# Designing a minibinder against a YubB ferredoxin-like domain

The target is a YubB ferredoxin-like domain-containing protein, or possibly one domain of it. Its site is built mostly from loops, with contributions from strands and a helix, and mixes aromatic side chains with charged ones.

Target sequence: MPNWCEGVIKIRGNKQQIINYLKDLLEPVNFFGEELKVKVTENDYDLTFESLDEFKNIDNLKEITKDLKAKPAFDRWYLKNTRRAFIECDKKICFDFWGDEQEIITIDGLNQAWAIIPENFTELSEKHNVDLHIFGFEKGMVFTQEVEIHSGKIVKNIESTYDNYQWDVAFSNLGG

Starting binder, 73 residues: SERPSDAEIRALIRQYYNAIMSLLRRARSLEEKEALVAALEGLQDFAPQPPANLTDEDIAELQREFGPYVELQ

Predicted complex (target, then binder):
Amino acid sequence: MPNWCEGVIKIRGNKQQIINYLKDLLEPVNFFGEELKVKVTENDYDLTFESLDEFKNIDNLKEITKDLKAKPAFDRWYLKNTRRAFIECDKKICFDFWGDEQEIITIDGLNQAWAIIPENFTELSEKHNVDLHIFGFEKGMVFTQEVEIHSGKIVKNIESTYDNYQWDVAFSNLGG
Amino acid sequence: SERPSDAEIRALIRQYYNAIMSLLRRARSLEEKEALVAALEGLQDFAPQPPANLTDEDIAELQREFGPYVELQ
Repeated sequence: MPNWCEGVIKIRGNKQQIINYLKDLLEPVNFFGEELKVKVTENDYDLTFESLDEFKNIDNLKEITKDLKAKPAFDRWYLKNTRRAFIECDKKICFDFWGDEQEIITIDGLNQAWAIIPENFTELSEKHNVDLHIFGFEKGMVFTQEVEIHSGKIVKNIESTYDNYQWDVAFSNLGG
Repeated sequence: SERPSDAEIRALIRQYYNAIMSLLRRARSLEEKEALVAALEGLQDFAPQPPANLTDEDIAELQREFGPYVELQ
């Protein structure tokens, strides 16, 4: 098992750019990479992704594991163009918009094997003309990583140990 | 020493999945079941993405970590 870099993705752009980015980014696939059916609901002020099919009963896995205290959970949202990265969340992901000309949307629950790979995020950032801020914390080697991408251009990729932290970057779960 | 093709990588992942499931169907204890489910969760890191995205080191890790299940089944 790798050391997991756990983090937060922030997306900056106008509402339509961010919606189009998210629709392209969130790739719902089953265990073997086959597309799952997803319901996307778009209102004036929110966007919701809901998996209609679950990766939960392949090969009678539910019956085989029914006596386990903790049930297996294989529902994950994979990020297009990434390598060994996923969003750890329930079957439903909601995003709320404020109606400003520039929005910032947060994706919690990023899990990336070893370290964030900034190059995996450049294509969709460029395509949809959005800016990204990705902050992660890797507990095993005790480092943080801060990545910033502006419309496909990597403008920041900084790894720091605890000794190099400023106060504002010490808390990975606070979004950066 | 040659990198497997994308089709060969998908076949390896399927083979490892089938081996772990075979052991899981025969598991006698909760401890065995929990360990085998954890193995499936670990395999899931590799399985859903296009094989072209996996590095040679990822493929080596995949074979090292999951190859033993084929021997056990």

Binder helices 1 and 2 lie against target F31, F32, I64 and F74, while the following loop and helix 3 reach target R83 and R84. All structures and binding effects here come from computation, not experiment. Each variant is made from the best design so far, called the baseline, and compared with it.

## 1. L43F/F46I

On binder helix 2, L43 rests against target F31, and F46 against target R84. What happens when L43F/F46I trades their aliphatic and aromatic characters?

The predicted loss is large, and the binder can no longer be placed reliably. The ring may crowd target F31, or the beta-branched isoleucine may suit the helix poorly, but the effects cannot be separated.

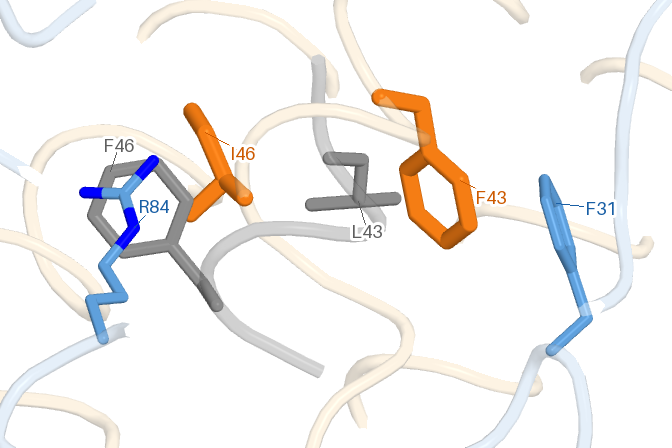
L43F/F46I beside target F31 and R84, with old side chains in gray, new ones in orange and target residues in blue. Here and below, any dashes link polar atoms that lie close in one sampled model; the description keeps to bonds found in a majority of the models.

## 2. E41D/L43K

Binder E41 touches target F74, and binder L43 touches target F31. How do these rings receive the shorter acid and new positive charge of E41D/L43K?

The pair is computed to be strongly unfavorable, with no trustworthy model of the complex. Burying a lysine where leucine meets a nonpolar surface is a plausible cost, though the aspartate may contribute.

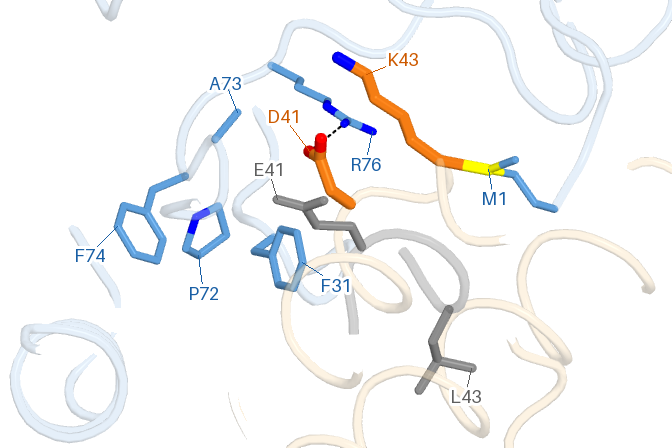
E41D/L43K near target F31, F74 and R76.

## 3. M21G/Q44D

Binder M21, on helix 1, contacts target L61. Binder Q44 lies against target F31, F74 and R76 and hydrogen-bonds to the F74 backbone. What does shortening both with M21G/Q44D do?

It brings a large predicted loss and leaves the binding geometry uncertain. Glycine may loosen the helix as well as remove packing, and aspartate lacks glutamine's side-chain hydrogen-bond donor.

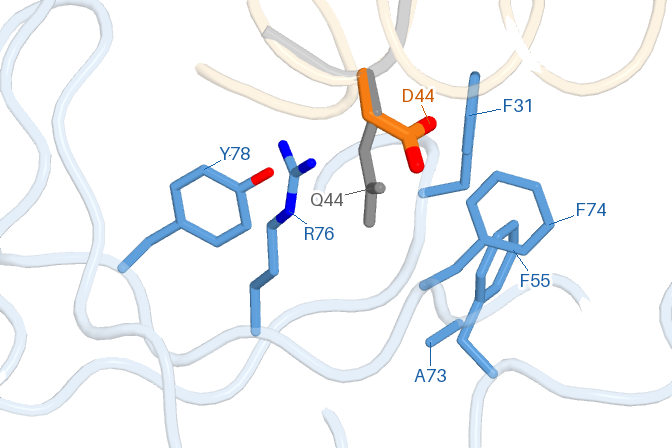
Q44D near target F31, F74, R76 and Y78, with the variant superimposed on the baseline's pose.

## 4. Q49M/N53L

In the binder's loop, Q49 and N53 hydrogen-bond to the backbone of target R84 and T82, respectively. What follows when Q49M/N53L makes both nonpolar?

The exchange is computed to be favorable and becomes the baseline. M49 settles against target Y78, R83 and R84, and L53 against target N81. Arginine has a hydrocarbon stem as well as a charge, so nonpolar packing here probably outweighs the lost hydrogen bonds. The credit belongs to the pair.

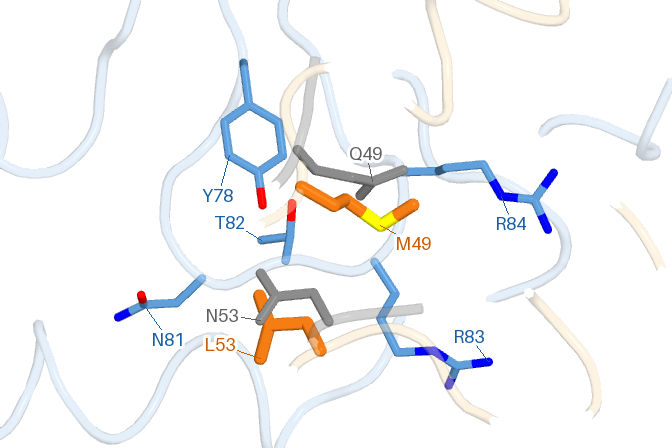
Q49M/N53L with target Y78, N81, T82, R83 and R84.

## 5. E41R

Binder E41 now touches target F74 and hydrogen-bonds to the backbone of target A73. With target R76 nearby, how does the charge reversal E41R fare?

It gives a predicted gain and is carried forward. R41 keeps both contacts, forms a salt bridge with target E88, and meets target R76 through packing and a backbone hydrogen bond. These additions seem to outweigh the like charge on R76.

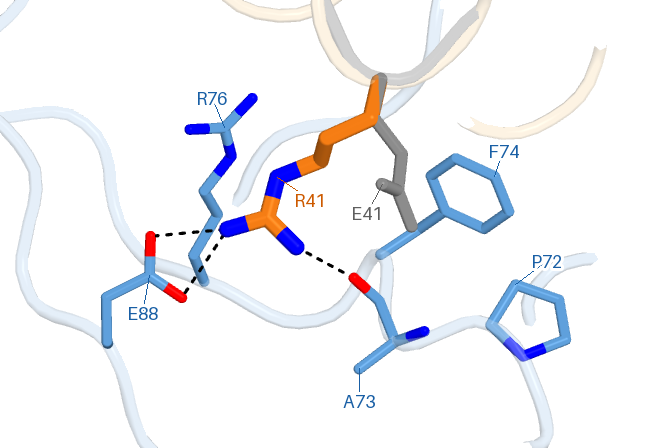
E41R among target A73, F74, R76 and E88.

## 6. A38I/L53N

Binder A38, on helix 2, has no consistent target contact, while binder L53 touches target N81. What comes of A38I/L53N, which enlarges one and reverts the other?

A predicted loss follows. I38 only grazes target M1 and A70, N53 hydrogen-bonds to target Y78, and binder K33 loses its bonds to target I64 and D67. Leucine may be the better fit at 53, but I38 could also be shifting helix 2.

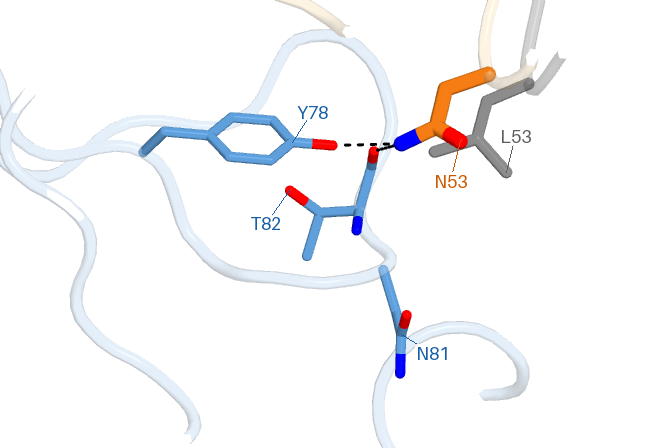
L53N beside target Y78, N81 and T82.

## 7. R41K/D58S

Binder R41 engages target A73, F74, R76 and E88. On helix 3, binder D58 forms salt bridges with target R83 and R84. What is the effect of R41K/D58S?

It is computed to be strongly unfavorable. K41 retains only target A73 and F74, and S58 finds no lasting partner. Lost charge pairing at either position, or both, is the likely cause.

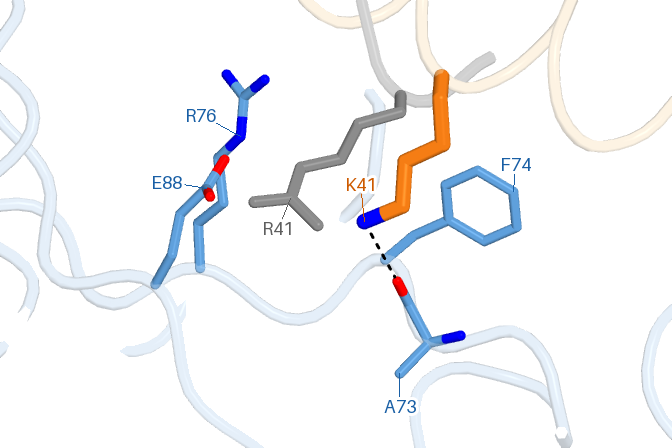
R41K with target A73, F74, R76 and E88.

## 8. K33W

Early in helix 2, binder K33 hydrogen-bonds to the backbone of target I64 and pairs with target D67. Nonpolar residues lie close by, so how does K33W do?

This single mutation causes a large predicted loss. W33 touches target L61, I64, T65, L68 and P72, but binder L24, L30 and L40 all lose contacts. The bulky ring probably displaces its neighbors while giving up lysine's polar bonds.

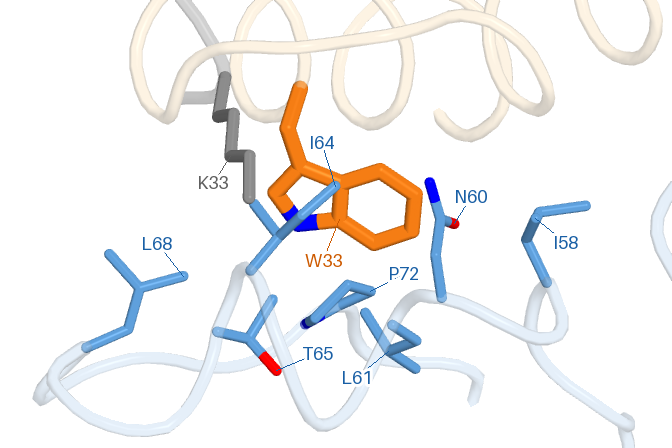
K33W among target L61, I64, T65, L68 and P72.

## 9. Q44M/D58K

Binder Q44 touches target V29, F31 and F74 and hydrogen-bonds to target R76 and the F74 backbone. Binder D58 pairs with target R83 and R84. Where does Q44M/D58K lead?

It leads to a large predicted loss. M44 contacts target F31, F74 and R76 without those hydrogen bonds, and K58 merely brushes target M1 and P2. The missing bonds and repulsion between lysine and the arginines could both matter.

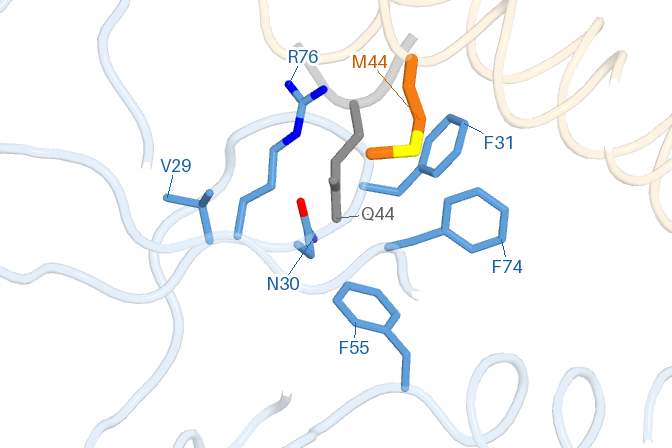
Q44M near target V29, F31, F74 and R76.

## 10. L24F/V37F

Binder L24, on helix 1, meets target I64, and binder V37, on helix 2, meets target P72. What does the added bulk of L24F/V37F do?

The variant is computed to be unfavorable. F24 adds target L68 and F37 adds target F31, T65 and L68, yet binder K33 loses its polar bonds and binder L40 leaves target F74. The rings may wedge this region apart.

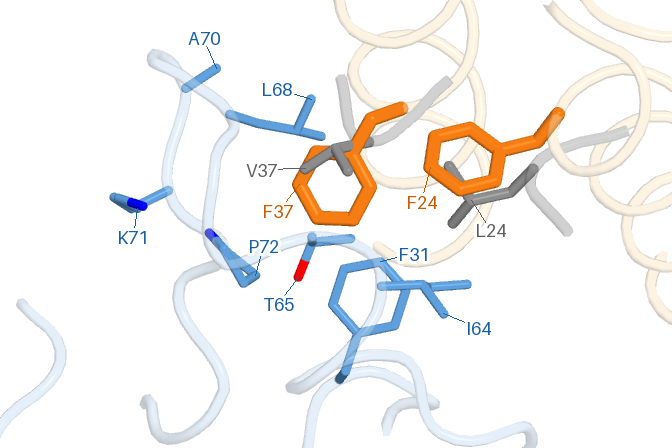
L24F/V37F with target F31, I64, T65, L68 and P72.

## 11. R14M/L30D

Binder R14, on helix 1, leans on target F32, and binder L30, on helix 2, on target D67 and L68. How does the interface respond to R14M/L30D?

Predicted binding is essentially unchanged, and the baseline stays. M14 has no stable contact, D30 still touches target L68, and binder K33 loses its salt bridge to target D67. That bridge appears dispensable here, so it is unlikely to explain the K33W result alone.

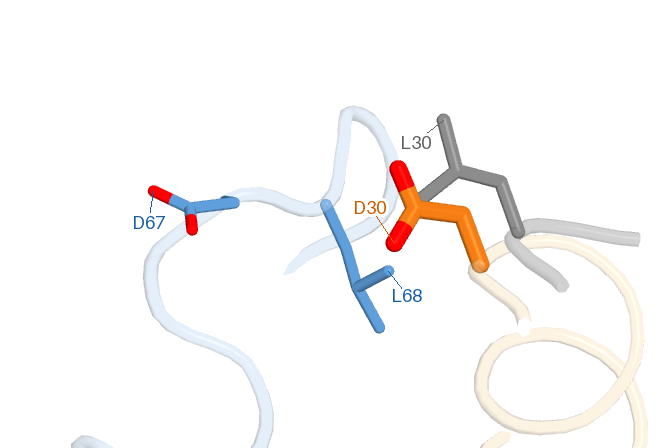
L30D beside target D67 and L68.

## 12. Y17F/D45G

Binder Y17, on helix 1, contacts target F31, F32 and I58. Binder D45, on helix 2, touches target W4, R84 and F86 and pairs with target R76. What if Y17F/D45G removes the hydroxyl and the acid?

The result is a predicted loss. F17 keeps target F31 and F32, G45 makes only a backbone hydrogen bond to target R84, and binder R41 shifts toward target W4 and E6. The missing acid and glycine's flexibility are reasonable suspects, though neither mutation is tested alone.

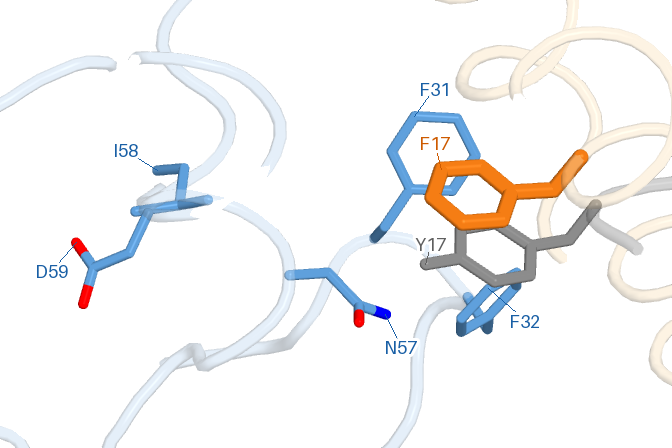
Y17F near target F31, F32, N57 and I58.

## 13. R41P/L53K

Binder R41 reaches target A73, F74, R76 and E88, and binder L53 sits against target N81. What should we expect from R41P/L53K?

The combination is computed to be strongly unfavorable, and no dependable binding arrangement emerges. Proline cannot donate a helical backbone hydrogen bond and probably distorts helix 2. The lysine's share is unknown.

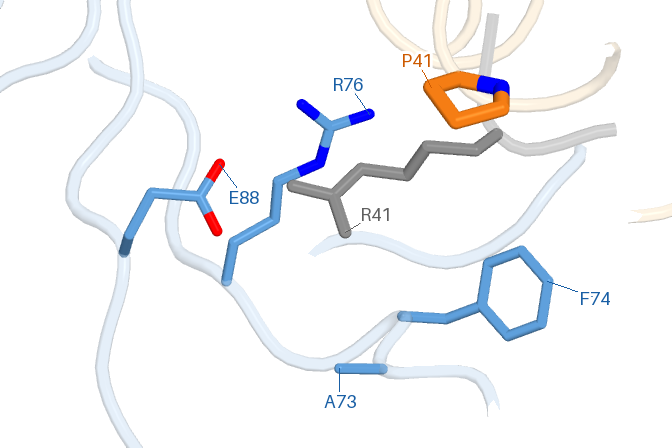
R41P near target A73, F74, R76 and E88, with the variant overlaid on the baseline's pose.

## 14. D45Y/P48M

Binder D45 pairs with target R76 and touches target W4, R84 and F86. Binder P48, ending helix 2, contacts target V29, Y78 and F86. How do the larger side chains of D45Y/P48M fare?

They produce a predicted loss. Y45 adds target M1 but forfeits the salt bridge, while M48 exchanges target Y78 for R76. As with D45G, removing an acid beside the target's arginines may be the cost.

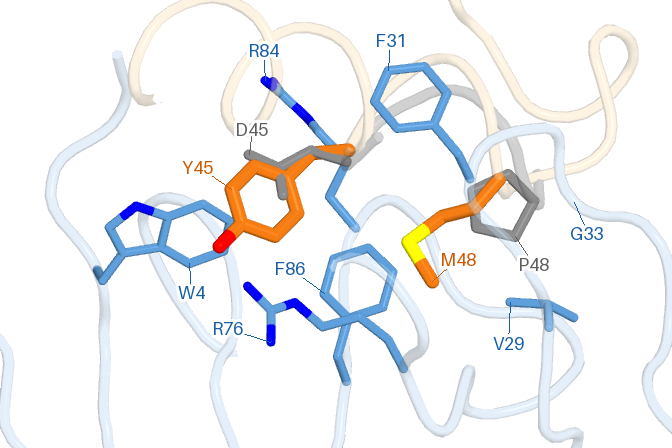
D45Y/P48M among target W4, V29, R76, R84 and F86.

## 15. R25E/P48A

Binder R25, on helix 1, only skims target D59 and I64, while binder P48 touches target V29, Y78 and F86. What does R25E/P48A bring?

It brings a predicted gain, and both mutations are kept. E25 lightly brushes target N60 and I64, and A48 retains only target F86. Binder D45 gains a salt bridge to target R84, while binder R41 loses its packing and backbone bond with target R76. Alanine may let the helix end settle differently, but the contacts do not clearly explain the gain.

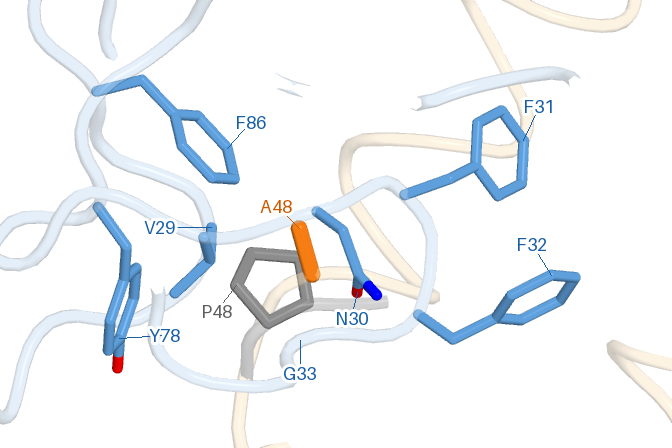
P48A near target V29, Y78 and F86.

## What this target wants from a binder

The best design carries R25E/E41R/P48A/Q49M/N53L, with a confidently modelled interface and a large predicted gain over the start.

Final sequence: SERPSDAEIRALIRQYYNAIMSLLERARSLEEKEALVAALRGLQDFAAMPPALLTDEDIAELQREFGPYVELQ

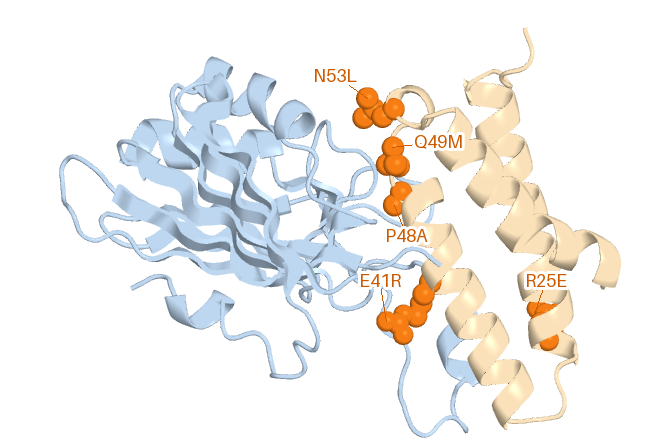
The final complex, with the target in pale blue, the binder in pale orange and side chains that differ from the start as orange spheres.

The predictions favor a mostly nonpolar binder face, including Y17, V37, L40 and L43, over target F31, F32, P72 and F74. Within it, they favor glutamine at 44, bonded to the target backbone, and arginine at 41, the only substitution to give a predicted gain on its own. Beside target I64, lysine at 33 is much preferred to tryptophan.

Around target R83 and R84, the favored binder supplies acids at 45 and 58, alongside its untested E61. Methionine at 49 with leucine at 53, and glutamate at 25 with alanine at 48, are supported as pairs.

The predictions argue against bulky rings at binder positions 24, 33, 37 and 43, against new glycines or prolines in the contacting helices, and against removing the acids that face the target's arginines. Most of these warnings rest on paired mutations, so they are less certain for any single position.